Biochemist: The target is an ASCH domain-containing protein from Bacteroidota: MNQKEIGKHSVKALWSSFLEKNPDNKNKEVPISFYFCDNKKDADECAELVVKGIKRATATSLWWFEKNNEKLPKIGDQYIVTDWNGNAKAIIETTKIEQIPYNKITSEFAKIEGEGDKSLEYWKRVHKDYYTREMKPFNEQFDENMIIVCEQFKTIYLK

The starting design is an 89-residue minibinder: QKEIEVAAAVQEDSNGEKYTFLYIKDKDGKSYSLYLYFPGLKSISEADIKAEIEKAHAAGSRGRLSELSEEVLNAAVKVVLEHKDELLQ

How does it sit?

Structural biologist: Three strands and nearby loops form most of its binding face, meeting the target around Asp38 and Asn39, Lys67 and Asn68, and Pro137 and Phe138. Every structure and binding effect here comes from computation, not experiment.

Biochemist: Binder Asn15 hydrogen-bonds to target Asn39 and touches Lys41, while binder Ser61 rests against target Tyr35. Is N15D+S61G harmful or helpful?

Structural biologist: Very harmful, the prediction suggests. No reliable bound arrangement emerges. A new charge or a looser loop could be responsible, but the pair cannot separate them.

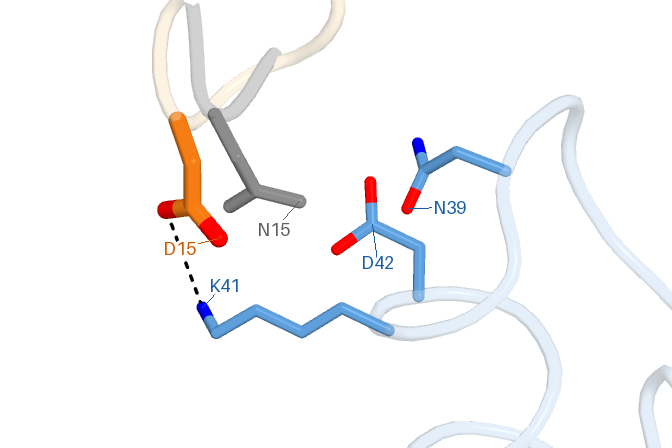
N15D, with the old side chain gray, the new one orange, and target Asn39, Lys41 and Asp42 blue. In every panel, a dashed line is a polar contact in that particular model; the description keeps to bonds found in a majority of the models.

Biochemist: Binder Asp13 touches target Asn39, and binder Phe21 lies against target Pro137 and Phe138. Rate D13E+F21V: helps, hurts, or neutral?

Structural biologist: It hurts predicted binding badly. The mutant cannot be placed with confidence, and neither mutation can take the blame alone.

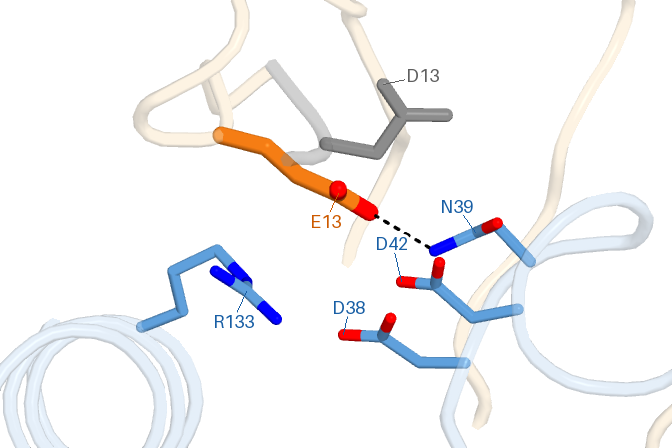
D13E beside target Asp38, Asn39, Asp42 and Arg133.

Biochemist: Binder Lys25 grazes target Lys67; binder Tyr37 hydrogen-bonds to the target's Asp38 backbone and touches Trp84. How does K25E+Y37L compare with the incumbent, still the starting design?

Structural biologist: It is expected to bind far more weakly. Its placement is uncertain, but leucine cannot supply tyrosine's hydrogen bond, which may contribute.

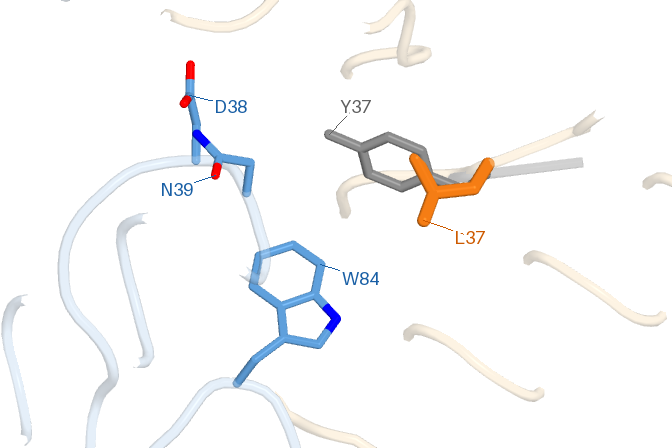
Y37L beside target Asp38, Asn39 and Trp84.

Biochemist: Binder Ser14 hydrogen-bonds to target Asn39 and Asp42. Sort S14L: stronger binder, weaker binder, or no change?

Structural biologist: A much weaker binder, as modelled, with no dependable fit. Leucine probably suits this polar spot poorly, being bulkier and lacking a hydroxyl.

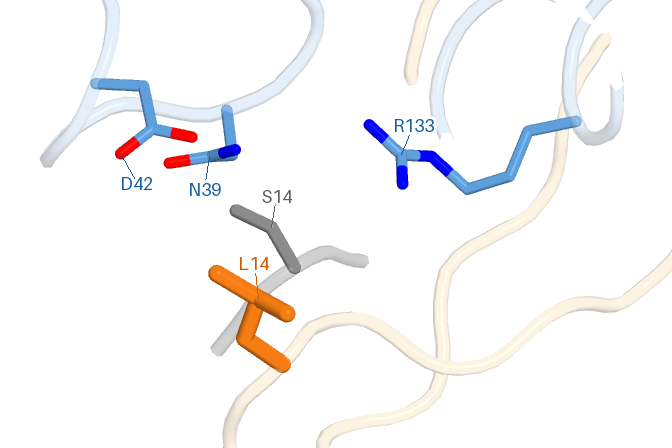
S14L laid onto the earlier design's pose, near target Asn39, Asp42 and Arg133.

Biochemist: Binder Arg62 touches target Phe34 and Trp64, hydrogen-bonds to Thr60 and pairs with Glu151. Is Y37F+R62E, which also removes the binder's Tyr37 hydroxyl, harmful or helpful?

Structural biologist: Harmful, by prediction. The new contacts are unresolved; reversing the charge would forfeit the salt bridge, though the missing hydroxyl could matter too.

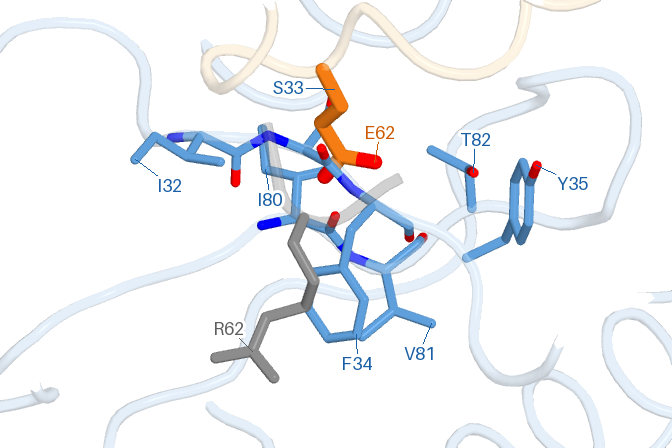
R62E laid onto the earlier design's pose, near target Ser33, Phe34 and Tyr35.

Biochemist: Binder Gly29, in the third strand, only brushes target Asn69. Does G29T help, hurt, or do neither?

Structural biologist: It hurts computed binding. No trustworthy complex results, and that faint contact does not explain why.

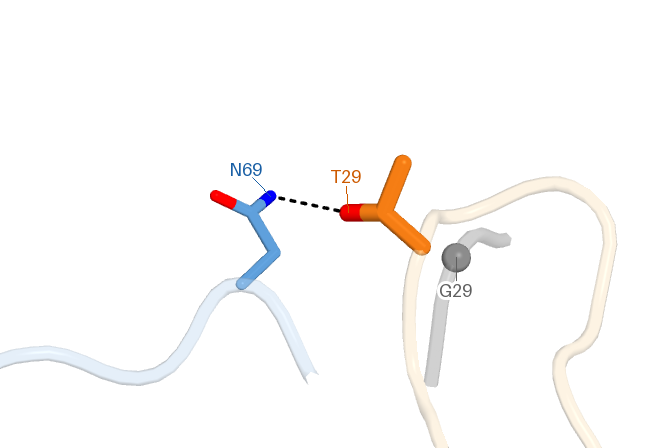
G29T beside target Asn69.

Biochemist: Binder Tyr23 lies against target Lys67 and Phe138, hydrogen-bonding to the lysine's backbone. Describe Y23D against the incumbent.

Structural biologist: Predicted binding is far weaker. The geometry is unsettled, but a short, charged aspartate presumably cannot replace the ring's packing.

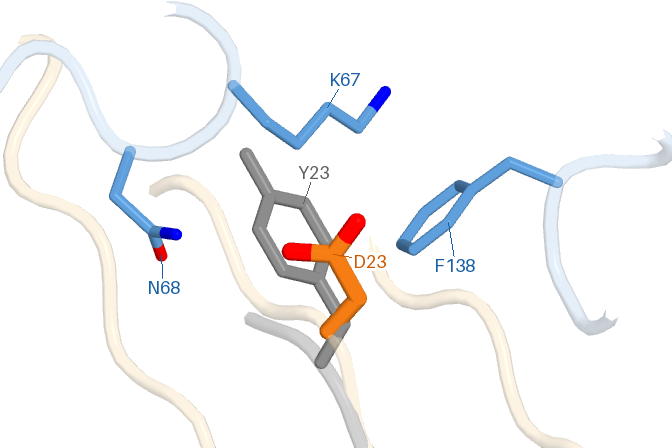
Y23D laid onto the earlier design's pose, near target Lys67, Asn68 and Phe138.

Biochemist: D13H changes only binder Asp13, next to target Asn39. Stronger, weaker, or unchanged?

Structural biologist: Much weaker in the model, without a convincing placement. Both replacements for Asp13 are larger, so a short acid may fit best, although only histidine is tested alone.

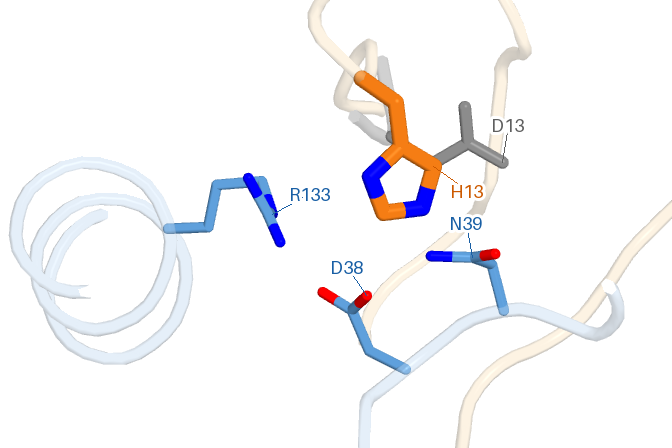
D13H beside target Asp38, Asn39 and Arg133.

Biochemist: Binder Tyr35 nestles against the target's own Tyr35, Asp38 and Trp84. Is Y35K harmful or helpful?

Structural biologist: Severely harmful to predicted binding. No clear pose survives; flexible, charged lysine is probably a poor substitute among those aromatic rings.

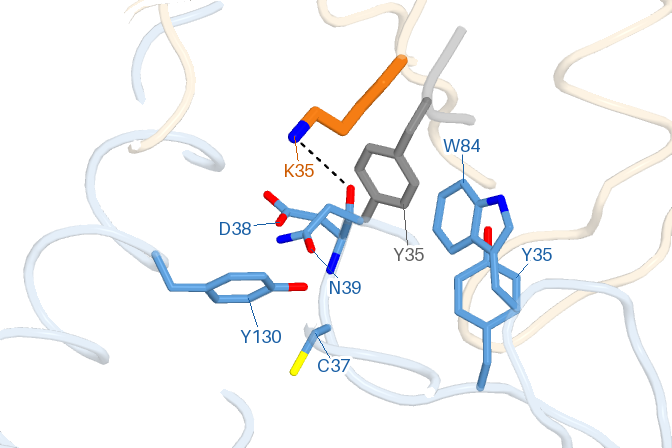
Y35K beside target Tyr35, Asp38 and Trp84.

Biochemist: Binder Lys55, in the first helix, has no lasting target contact. How do you rate K55A?

Structural biologist: It helps predicted binding, and this mutant becomes the incumbent. Alanine makes no steady contact either, and binder Tyr35 eases off target Trp84, so contacts do not explain the gain. Alanine might stabilize the helix.

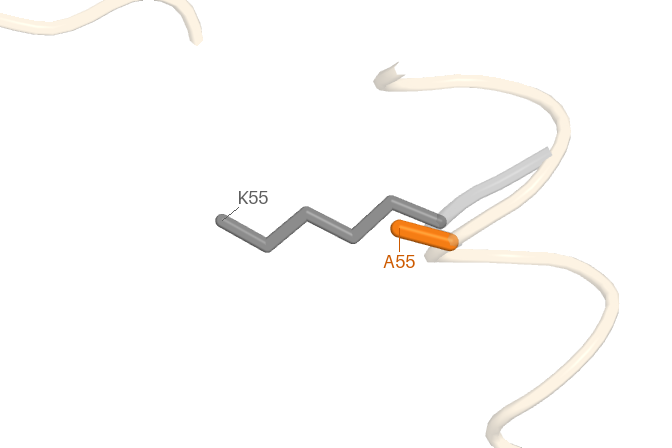
K55A, with no target residue close enough to draw.

Biochemist: Binder Ala9, in the first strand, touches target Pro137. How does A9Q bind relative to the new incumbent?

Structural biologist: More weakly, the model says. Glutamine still meets that proline, so its extra length and polarity may simply be awkward there.

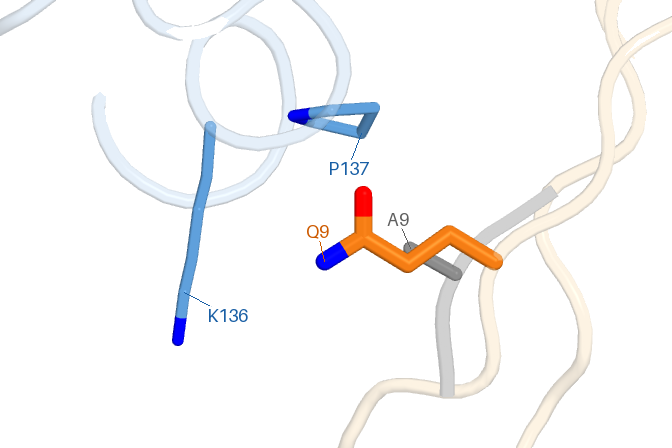
A9Q beside target Lys136 and Pro137.

Biochemist: Binder Gln11 hydrogen-bonds to the target's Arg133 backbone and touches Pro137. Does Q11M count as stronger, weaker, or no change?

Structural biologist: A weaker binder, as computed. Methionine lies against target Arg133, Lys136 and Pro137, but that packing apparently cannot repay the lost hydrogen bond.

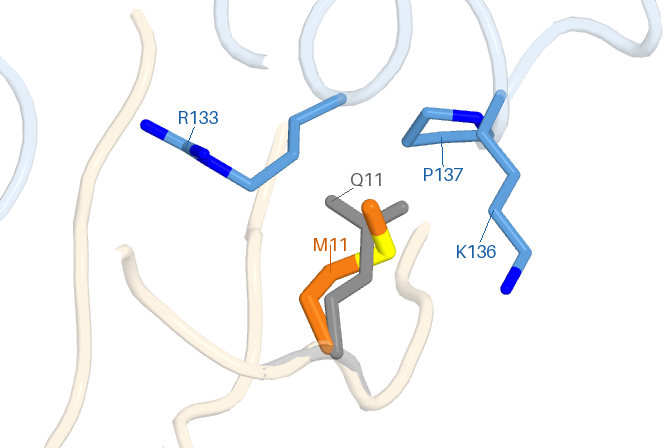
Q11M beside target Arg133, Lys136 and Pro137.

Biochemist: Back to binder Phe21, on the second strand against target Pro137 and Phe138. Is F21S harmful or helpful?

Structural biologist: Very helpful, by prediction, and it joins K55A in the incumbent. Serine only skims target Arg133 and Pro137. Binder Ala7 now reaches target Pro137 and Phe138, and binder Ala9 reaches target Lys136, though binder Gln11 leaves the proline. Removing the ring seemingly lets the first strand settle closer.

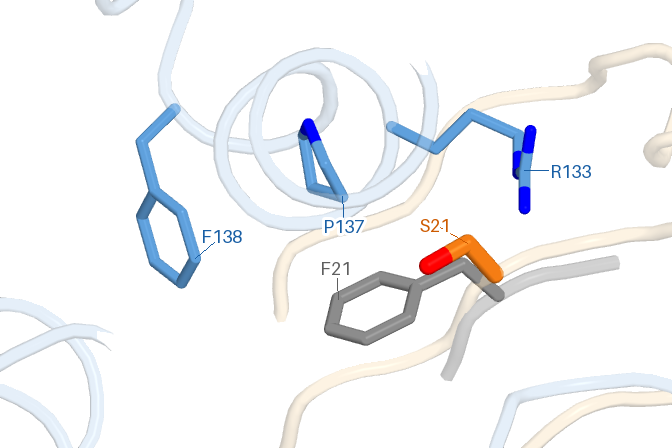
F21S beside target Arg133, Pro137 and Phe138.

Biochemist: Binder Tyr35 and Tyr37 both now contact target Asp38 and Trp84. Rate Y35N+Y37E.

Structural biologist: It hurts modelled binding greatly. Binder Asn35 loses target Tyr35, and binder Glu37 keeps only target Trp84, dropping the backbone hydrogen bond. Contacts gained elsewhere apparently cannot offset losing both rings and placing an acid near target Asp38.

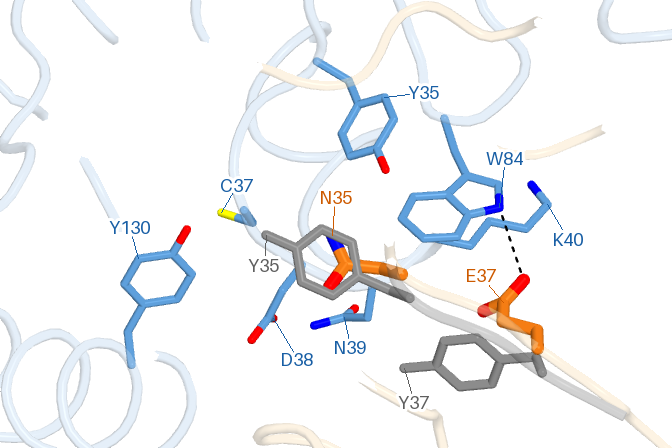
Y35N+Y37E beside target Tyr35, Asp38, Asn39 and Trp84.

Biochemist: Binder Ala9 touches target Lys136 and Pro137, and binder Gln11 still bonds to target Arg133. Compare A9D+Q11D with the incumbent.

Structural biologist: Expected binding is far weaker, and no credible arrangement appears. Despite the positive charges nearby, this patch may depend more on close packing and the backbone bond.

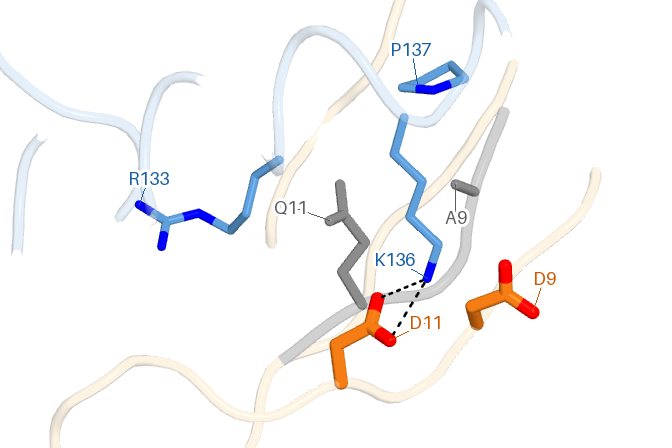
A9D+Q11D beside target Arg133, Lys136 and Pro137.

Biochemist: Binder Ser14 hydrogen-bonds to target Asp42, and binder Tyr37 to the target's Asp38 backbone. Sort S14G+Y37H: stronger, weaker, or unchanged?

Structural biologist: Much weaker, as predicted. Histidine preserves tyrosine's contacts, whereas glycine loses the bond and just brushes target Arg133. That hints at the serine, without isolating it.

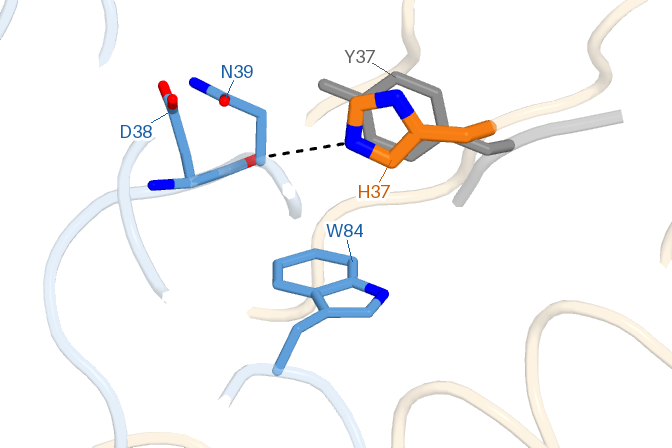
Y37H beside target Asp38, Asn39 and Trp84.

Biochemist: Binder Ala7 meets target Pro137 and Phe138; binder Ser31 hydrogen-bonds to target Asn68. Is A7Y+S31G harmful or helpful?

Structural biologist: Harmful, according to the model. Tyrosine keeps alanine's partners, and glycine bonds to target Asn68 backbone to backbone. Binder Arg62 gains a bond to target Tyr130, but binder Tyr37 loses its bond to target Asp38. Either mutation might shift the sheet.

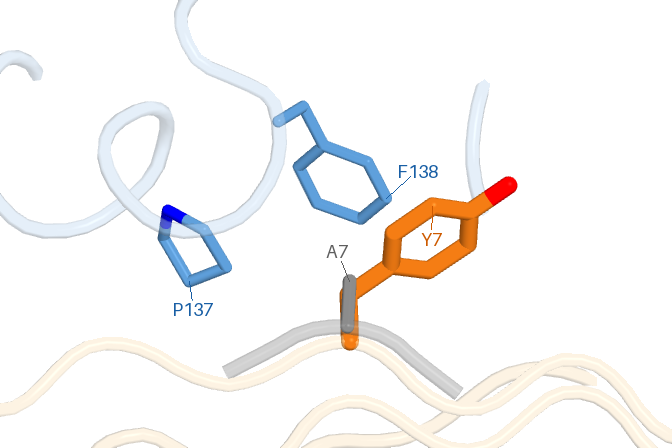
A7Y beside target Pro137 and Phe138.

Biochemist: Binder Tyr23 still touches target Phe138 and Lys67, bonding to the latter's backbone, while binder Tyr32 has no stable target contact. Rate Y23F+Y32A.

Structural biologist: It helps predicted binding, and both mutations are kept. Phenylalanine retains the packing without the hydrogen bond, suggesting the ring is what counts. Binder Ala32 makes no steady contact, and neither mutation can be credited alone.

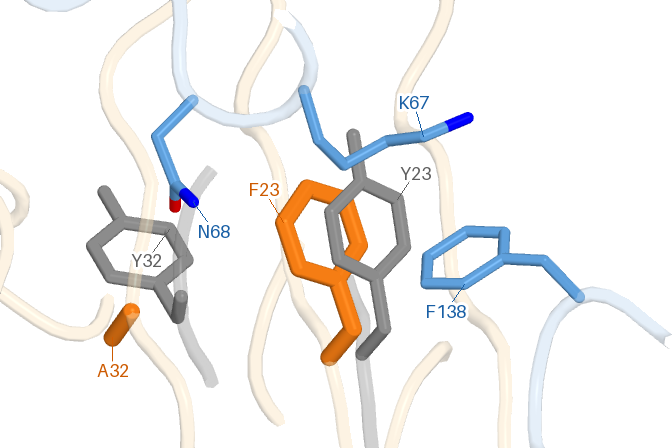
Y23F+Y32A beside target Lys67, Asn68 and Phe138.

Biochemist: Which design ranks highest overall?

Structural biologist: F21S+Y23F+Y32A+K55A, with a confidently modelled interface and far better predicted binding than the start: QKEIEVAAAVQEDSNGEKYTSLFIKDKDGKSASLYLYFPGLKSISEADIKAEIEAAHAAGSRGRLSELSEEVLNAAVKVVLEHKDELLQ

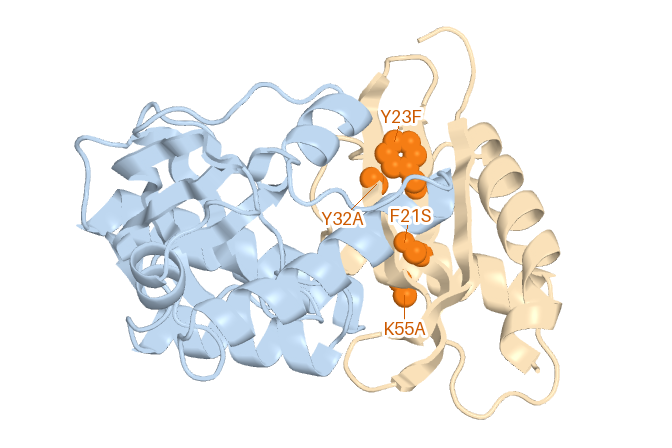
The final complex, with the target pale blue, the binder pale orange, and side chains differing from the start as orange spheres.

Biochemist: So what does this target want from a binder?

Structural biologist: The predictions favor aromatic rings at binder position 23, against target Lys67 and Phe138, and at binder position 35, against target Tyr35 and Trp84. They favor the binder's short, polar Asp13 and Ser14 near target Asn39, and its Gln11 for bonding to the target's Arg133 backbone. Binder Asn15, Tyr37 and Arg62 also look worth keeping, though that evidence comes from paired mutations.

Facing target Pro137, they favor small side chains: the binder's Ser21, Ala9 and, less certainly, Ala7. They disfavor bulk there, leucine at binder position 14, threonine at 29, and charged replacements for the rings at 23 and 35.